A lone tryptophan sat on a helix of our target, a NifU family protein from Chloroflexota, at a site it shared with tyrosines, histidines and threonines.

The target sequence was: MLMVTGNPIPKREMSKIPETATPPERMKALIETLNAYIAHYHGGSVEMVSFDGERLEVSLGGACEGCSLSEMTLQGWIKGTVQPFFPDLKEVVSAK

We began with this antibody Fv: VH: QVQLQQSGDDLVKPGASVKLSCKASGYTFTDFPIDWIKQRPGQGLEWIGRILPKLGVAYYNEIFKGKATLTVDISSSTAYIQLSSLSSEDSAVYFCAREKEFPFGLAYWGQGTSVTVSS VL: DIQMTQSPASLSASVGETVTITCRTSGDVYIPLAWYQQKQGKSPQLLVYNIDNLADGVPSRFSGSGSVTQYTLKISSLQPEDFGNYYCQHITLFQSTFGGGTKVEIK

In silico complex, binder last:
């Protein structure tokens, strides 16, 4: 099975994802992993709204809402975290 | 009051393994990741990896996969790094560190443990 | 995958001068970045977190800034106690990278 784009998601996360997953399905699984981390350590939330291969749109909640500086930093952290697995990713934006 | 107390320095032989400890106090151990950092004599800082104590999940810098193994003992609030198949390139100071607040920087550092691999 | 290029590798400056240290990233995203000072034989100390926030107890002569791929630590009015090594660090969930370091020597 050929990976669609980018590097494989770390094996620990891949135990929950079929090898045939599409890029949006793989991104969604990765964002769910980030959400579990954010919810545990930060008190916020992140959900994938859409992903077309280059643009990832997320919905931020909880402690992540309402602070423009914190929101910009969190978007950058999300991009930096996922981009090694999706090298064609150009931007991460939040739905408002 | 957050403190990370590291184990004493070690002199070890090539090919051996060593396990270093980092005991945390002054906070709830499971609420924060622990990062490990290597510094060879006269060299810069290298990030080894991060362990999330509650989940027992570790993430590694690719160059340290197979060399370093990160573990925790939640009951003693202690993080560990095991270094295997030691060579002279593993002679370094090893630090543990904790973030101030996720994900914004390592505010609390252990004092470092020096590992010397002698021939 | 994010590469960090820290410059300069070393600098010498007089007390009272302003110096600037730069980290460039291979990614074109505004990422969390921290700056550290390390004195010889000591653990690193956090100076700046999340690009431009001073850590507790850090003098106001230190400042951080950054945009997209270029991040800067500025030391205004350099003091004798500021000599040492400086490192940047980017931070993600799965990976982190330190810059190569900058040695600051006081004339």
């Amino acid at each position: 099975m050929l990976m669609v784009t980018g590097n494989p998601i770390p094996k620990r996360e891949m135990s929950k994802i079929p090898e045939t997953a599409t890029p949006p399905e793989r991104m969604k699984a990765l964002i769910e992993t980030l959400n579990a981390y954010i919810a545990h350590y930060h008190g916020g939330s992140v959900e994938m709204v859409s992903f077309d291969g280059e643009r990832l749109e997320v919905s931020l909640g909880g402690a992540c809402e309402g602070c423009s500086l914190s929101e910009m930093t969190l978007q950058g952290w999300i991009k930096g975290t996922v981009q090694p697995f999706f090298p064609d990713l150009k931007e991460v934006v939040s739905a408002k | 009051q957050v403190q990370l107390q590291q184990s004493g320095d070690d002199l070890v032989k090539p090919g051996a393994s060593v396990k270093l400890s980092c005991k945390a106090s002054g906070y709830t151990f499971t609420d924060f990741p622990i990062d490990w950092i290597k510094q060879r004599p006269g060299q810069g800082l290298e990030w080894i990896g991060r362990i999330l104590p509650k989940l027992g999940v570790a993430y590694y810098n690719e160059i340290f996969k197979g060399k370093a193994t990160l573990t925790v003992d939640i009951s003693s609030s202690t993080a560990y790094i095991q270094l295997s198949s030691l060579s002279s390139e593993d002679s370094a100071v090893y630090f543990c560190a904790r973030e101030k607040e996720f994900p914004f920087g390592l505010a609390y550092w252990g004092q470092g443990t020096s590992v010397t691999v002698s021939s | 995958d994010i590469q960090m290029t820290q410059s300069p590798a070393s600098l010498s400056a007089s007390v009272g001068e302003t110096v600037t240290i730069t980290c460039r990233t291979s990614g074109d995203v505004y990422i969390p970045l921290a700056w550290y000072q390390q004195k010889q034989g000591k653990s690193p100390q956090l100076l700046v977190y999340n690009i431009d926030n001073l850590a507790d107890g850090v003098p106001s002569r230190f400042s951080g800034s950054g945009s997209v791929t270029q991040y800067t630590l500025k030391i205004s009015s350099l003091q004798p106690e500021d000599f040492g090594n400086y490192y940047c660090q980017h931070i993600t969930l799965f990976q982190s990278t330190f810059g190569g370091g900058t040695k600051v020597e006081i004339k």

Every structure here was computer-generated, and every effect on binding was predicted from those models rather than measured. Numbering runs sequentially along each chain. Binder residues carry VH or VL, and all others are the target's.

At the outset, VH Phe102, VH Pro103, VL Pro32 and VL Leu93 surrounded that tryptophan, Trp77. Each candidate was made from the best design so far, which I'll call the parent.

## Candidate 1

With leucine in place of VH Phe104 and proline in place of VL Ile31, this candidate was a stronger predicted binder than the starting Fv. The phenylalanine had rested on Thr73; now the leucine met Leu69, a natural hydrophobic partner. The proline took over Thr73, where isoleucine had only grazed Gly76. Both swaps went forward.

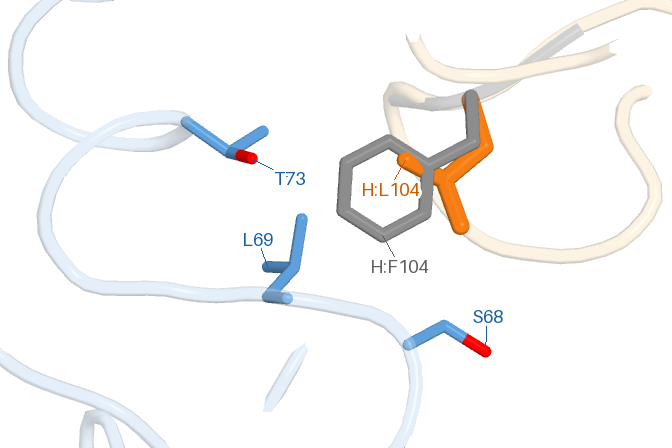
Leucine (orange) in place of VH Phe104 (gray), with target Ser68, Leu69 and Thr73 in blue. Only one of the repeated predictions is pictured each time, with dashes for its possible hydrogen bonds; the text goes by what most predictions agree on, which may be fewer bonds.

## Candidate 2

With serine in place of VH Phe102 and tryptophan in place of VL Leu93, the complex showed severely impaired predicted binding. Both original residues had lain against Trp77. No reliable pose emerged, but serine may have left a gap, or tryptophan crowded the space between Tyr37 and Trp77. The parent stayed.

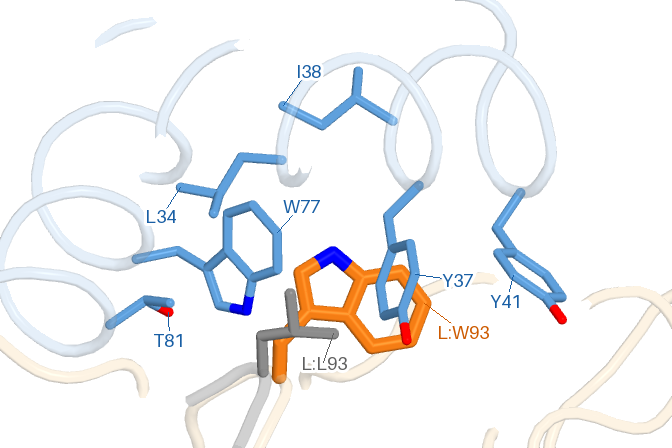
Tryptophan in place of VL Leu93, overlaid on the parent's pose near Leu34, Tyr37, Trp77 and Thr81.

## Candidate 3

The prediction for leucine in place of VH Pro53 and lysine in place of VL Pro32 was a large loss. The Fv could not be placed with confidence. VH Pro53 had only brushed Tyr41, whereas VL Pro32 had pressed against Thr73 and Trp77, so burying a charge there was a plausible cost.

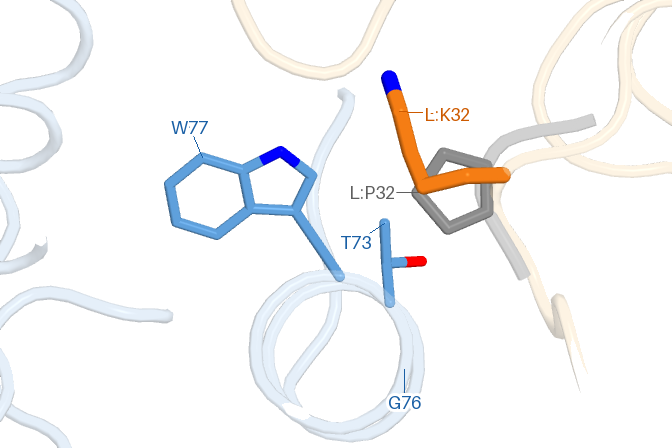
Lysine in place of VL Pro32, overlaid on the parent's pose beside Thr73, Gly76 and Trp77.

## Candidate 4

With isoleucine in place of VH Pro53 and methionine in place of VL Pro32, the modelled hold was stronger. Methionine, flexible like lysine but uncharged, kept Thr73 and Trp77 and added Gly76. The backbones of VH Ile53 and VH Lys54 gained hydrogen bonds to Tyr41, perhaps because removing proline freed the loop. VH Lys54 also bonded to the backbone of His40. This became the parent.

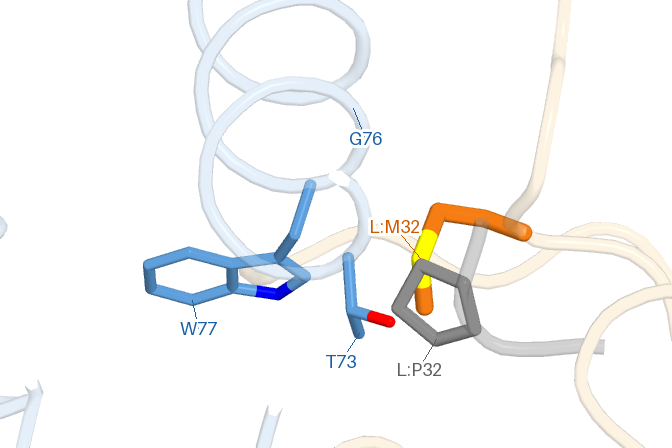
Methionine in place of VL Pro32, with Thr73, Gly76 and Trp77.

## Candidate 5

For arginine in place of VH Glu101, leucine in place of VH Phe102 and isoleucine in place of VL Pro31, binding was predicted to deteriorate. Leucine kept the phenylalanine's partners, and isoleucine traded Met72 for Gly76 and Trp77. Arginine lost the glutamate's hydrogen bond to Ser68 and found no lasting substitute. That may have contributed, though the three swaps could not be separated.

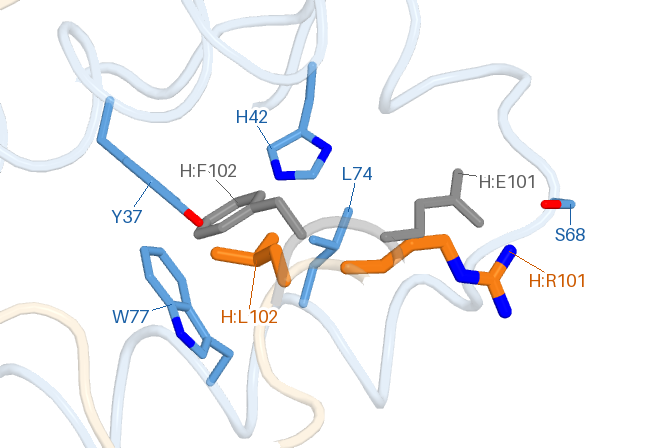
Leucine in place of VH Phe102 and arginine in place of VH Glu101, with Tyr37, His42, Ser68 and Trp77.

## Candidate 6

Next came asparagine in place of VH Lys54, tryptophan in place of VH Leu55 and arginine in place of VH Gly56. Set against the parent, this was a stronger predicted binder. Tryptophan kept the leucine's contacts with Tyr37, His40 and Tyr41 and extended to Ile9 and Ala36, suggesting that a broad ring suited this patch. Asparagine stayed against His40 without the lysine's hydrogen bonds, and arginine had no stable partner.

The pose also shifted, bringing hydrogen bonds from VH Tyr59 to Tyr37 and from the VH Thr30 backbone to His40. All three swaps entered the new parent.

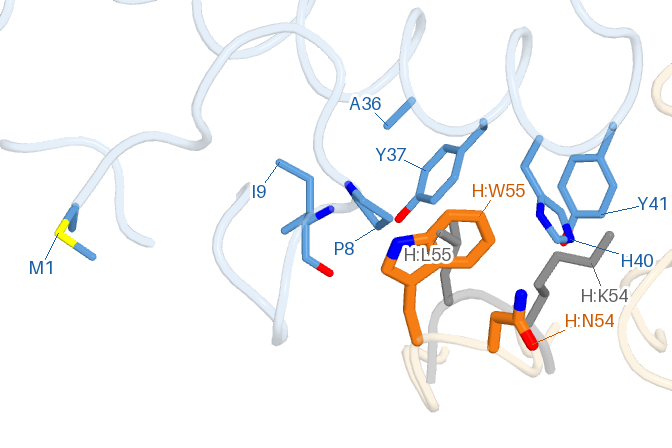
Tryptophan in place of VH Leu55 and asparagine in place of VH Lys54, with Ile9, Ala36, Tyr37, His40 and Tyr41.

## Candidate 7

With arginine in place of VH Tyr59 and serine in place of VH Glu101, computed binding was greatly impaired. The pose moved, and arginine merely skimmed Phe85, giving up the tyrosine's bond to Tyr37. The short serine hardly reached His42, where glutamate had rested. Either loss could have mattered.

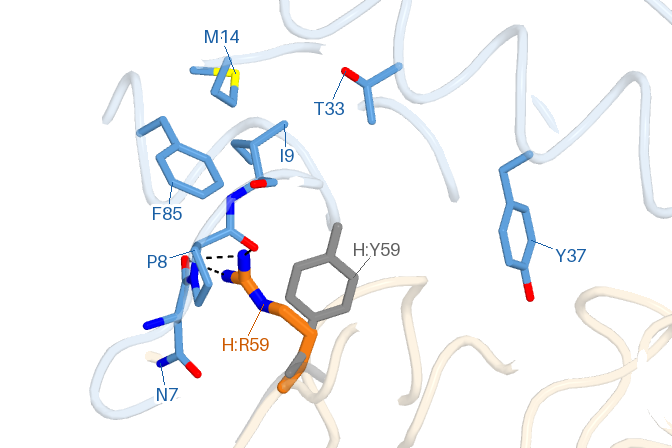
Arginine in place of VH Tyr59, with Ile9, Tyr37 and Phe85.

## Candidate 8

The call for aspartate in place of VH Pro33 and leucine in place of VH Trp55 was a large predicted loss. Where proline had simply touched Tyr41, aspartate hydrogen-bonded to both Tyr37 and Tyr41. But leucine surrendered Ile9, Ala36 and His40, the pose shifted, and VH Tyr59 lost its bond. The new bonds apparently could not repay those losses and any cost of burying a charge.

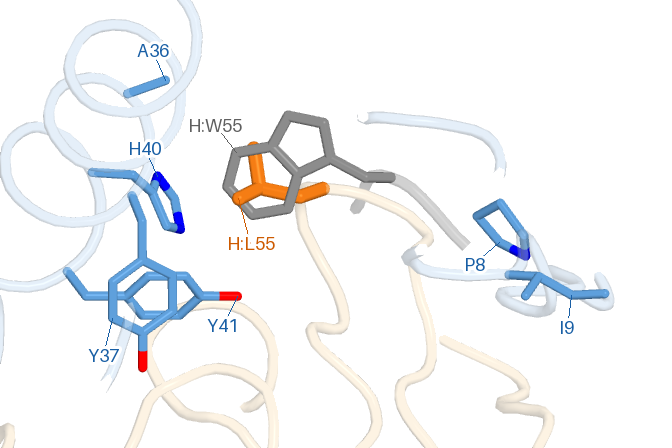
Leucine in place of VH Trp55, with Ile9, Ala36, Tyr37, His40 and Tyr41.

## Candidate 9

With tyrosine in place of VH Phe102, isoleucine in place of VL Tyr49 and glycine in place of VL Leu93, the expected hold was far weaker. There was no trustworthy pose to inspect. VL Tyr49, in the framework, had made no persistent contact. Likelier causes were removing the leucine side chain from Tyr37, Trp77 and Thr81, or adding a hydroxyl to a ring nestled against Tyr41 and Trp77.

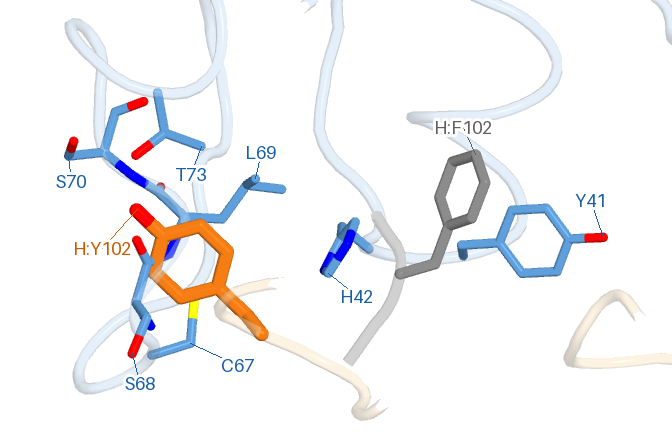
Tyrosine in place of VH Phe102, overlaid on the parent's pose near Tyr41, His42 and Leu69.

## Candidate 10

For proline in place of VH Asp31 and arginine in place of VH Tyr59, predicted binding deteriorated sharply, and the pose was uncertain. The aspartate had only skirted His40 and Tyr41. This second setback with arginine hinted that the tyrosine's bond to Tyr37 mattered, although proline might also have distorted its loop.

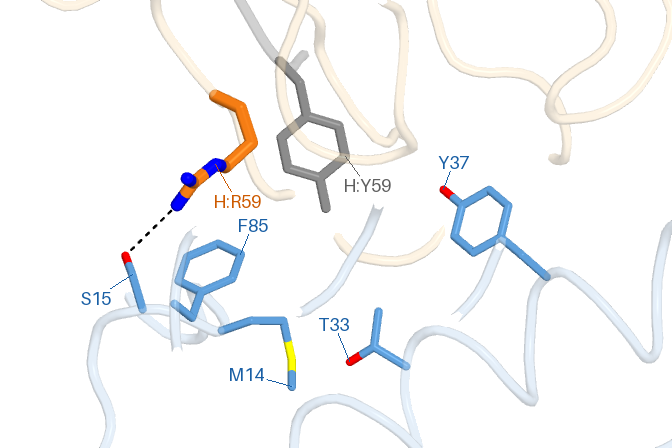
Arginine in place of VH Tyr59, with Thr33, Tyr37 and Phe85.

## Candidate 11

With valine in place of VL Met32 and histidine in place of VL Phe94, the candidate was a far weaker predicted binder than the parent. It sat differently on the target. Valine left Thr73 and Trp77, while histidine lay against Trp77, Gly80 and Thr81, away from the phenylalanine's partners Leu30 and Phe85. Shorter reach or greater polarity may have loosened these anchors.

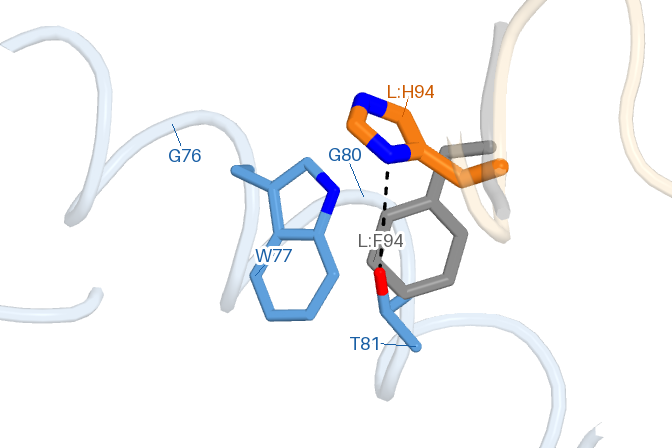
Histidine in place of VL Phe94, with the parent overlaid on the new pose near Trp77, Gly80 and Thr81.

## Candidate 12

With methionine in place of VH Glu101 and tyrosine in place of VL Phe94, the complex showed badly impaired predicted binding. No dependable pose explained why. Perhaps the hydroxyl fitted poorly beside hydrophobic Leu30 and Phe85, or methionine suited His42 less than glutamate had.

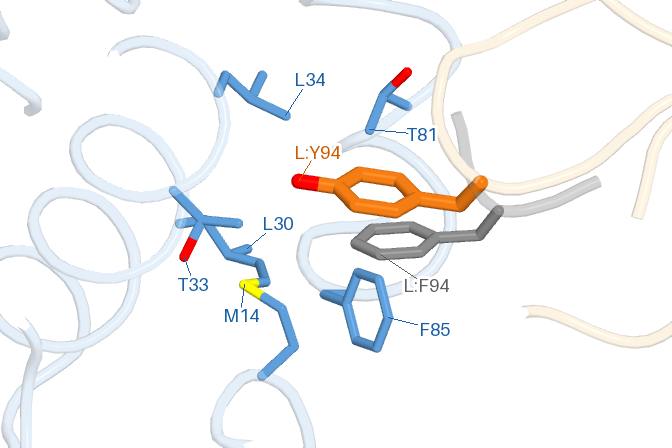
Tyrosine in place of VL Phe94, overlaid on the parent's pose near Leu30, Thr81 and Phe85.

## Candidate 13

The prediction for tryptophan in place of VH Phe32 and leucine in place of VH Phe102 was a heavy loss. Tryptophan, like its predecessor, scarcely met Tyr41. Leucine kept the backbone bond to His42 but exchanged Trp77 for Tyr37, and VH Tyr59 lost its hydrogen bond. Aromatic packing may have been missed, though this swap was never tested alone.

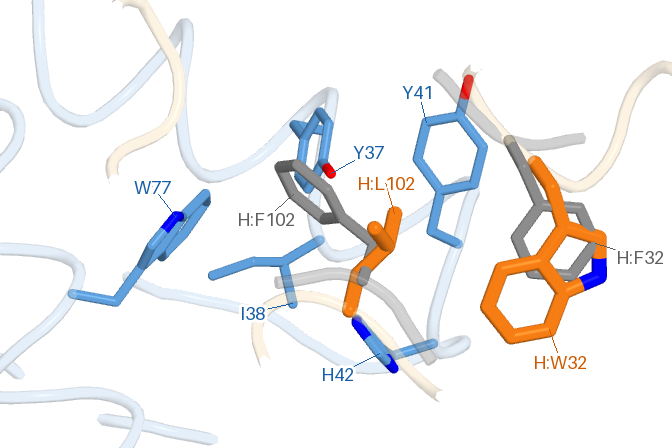
Leucine in place of VH Phe102 and tryptophan in place of VH Phe32, with Tyr37, Tyr41, His42 and Trp77.

## Candidate 14

With phenylalanine in place of VH Glu101 and histidine in place of VL Asp28, the modelled hold was much weaker, and the pose was unresolved. The swaps removed two acids, one against His42 and one just within reach of Lys79. Lost electrostatic attraction and added bulk were both possible explanations.

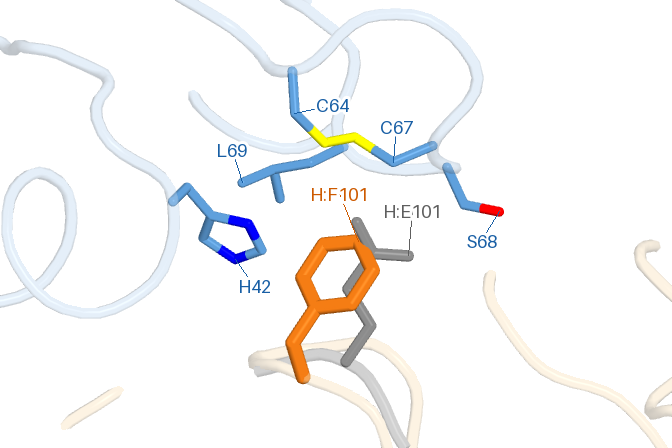
Phenylalanine in place of VH Glu101, overlaid on the parent's pose near His42, Ser68 and Leu69.

## Candidate 15

For lysine in place of VH Arg56 and tryptophan in place of VL Tyr30, binding was expected to persist about unchanged. Neither basic residue engaged the target steadily, and either aromatic ring could lie on Met72. The parent was retained.

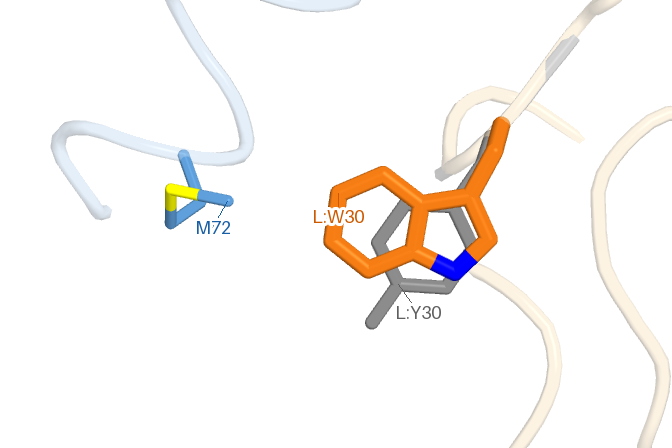
Tryptophan in place of VL Tyr30, beside Met72.

## Candidate 16

With serine in place of VH Asp31 and asparagine in place of VH Pro33, the candidate was predicted to bind about as well as the parent. Serine stayed at the fringe of His40 and Tyr41. Asparagine replaced the proline's packing against Tyr41 with a hydrogen bond, seemingly an even trade. Neither swap was kept.

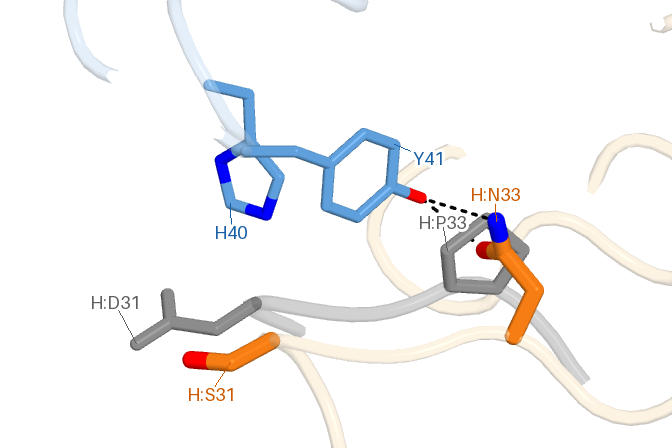
Asparagine in place of VH Pro33 and serine in place of VH Asp31, with His40 and Tyr41.

## What the predictions favored

Candidate 6, which inherited the swaps of candidates 1 and 4, was the best overall, with a confidently modelled interface and far better predicted binding than the start.

Its sequence was: VH: QVQLQQSGDDLVKPGASVKLSCKASGYTFTDFPIDWIKQRPGQGLEWIGRILINWRVAYYNEIFKGKATLTVDISSSTAYIQLSSLSSEDSAVYFCAREKEFPLGLAYWGQGTSVTVSS VL: DIQMTQSPASLSASVGETVTITCRTSGDVYPMLAWYQQKQGKSPQLLVYNIDNLADGVPSRFSGSGSVTQYTLKISSLQPEDFGNYYCQHITLFQSTFGGGTKVEIK

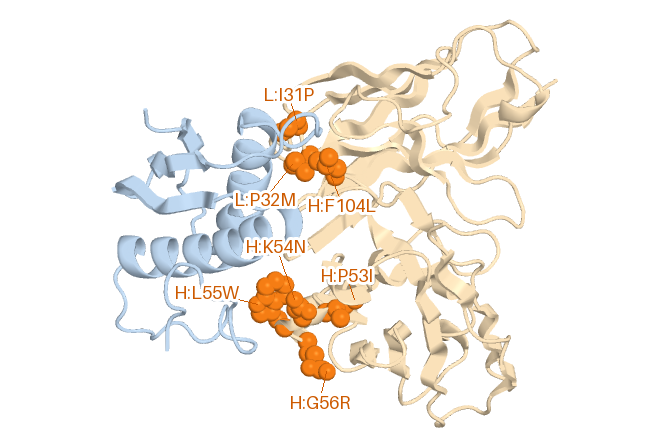
The final complex, with the target pale blue, the binder pale orange and side chains changed from the start as orange spheres.

Because swaps always came in groups, the lessons for single positions were inferences. Around Trp77, the predictions favored a nonpolar collar of VH Phe102, VH Pro103, VL Met32 and VL Leu93. Beside it, VH Leu104 covered Leu69, VL Pro31 met Met72 and Thr73, and VL Phe94 reached Leu30 and Phe85. Along the helix bearing Tyr37, they favored a broad ring at VH Trp55, a hydrogen-bonding aromatic at VH Tyr59 and the acidic VH Glu101 beside His42.

Conservative swaps at VH Arg56 and VL Tyr30 were tolerated, as were small, neutral polar residues at VH Asp31 and VH Pro33. The predictions went against candidates that put charge into the collar, resized VH Phe102 or VL Leu93, made VL Phe94 more polar, shrank VH Trp55, or replaced VH Tyr59 or VH Glu101.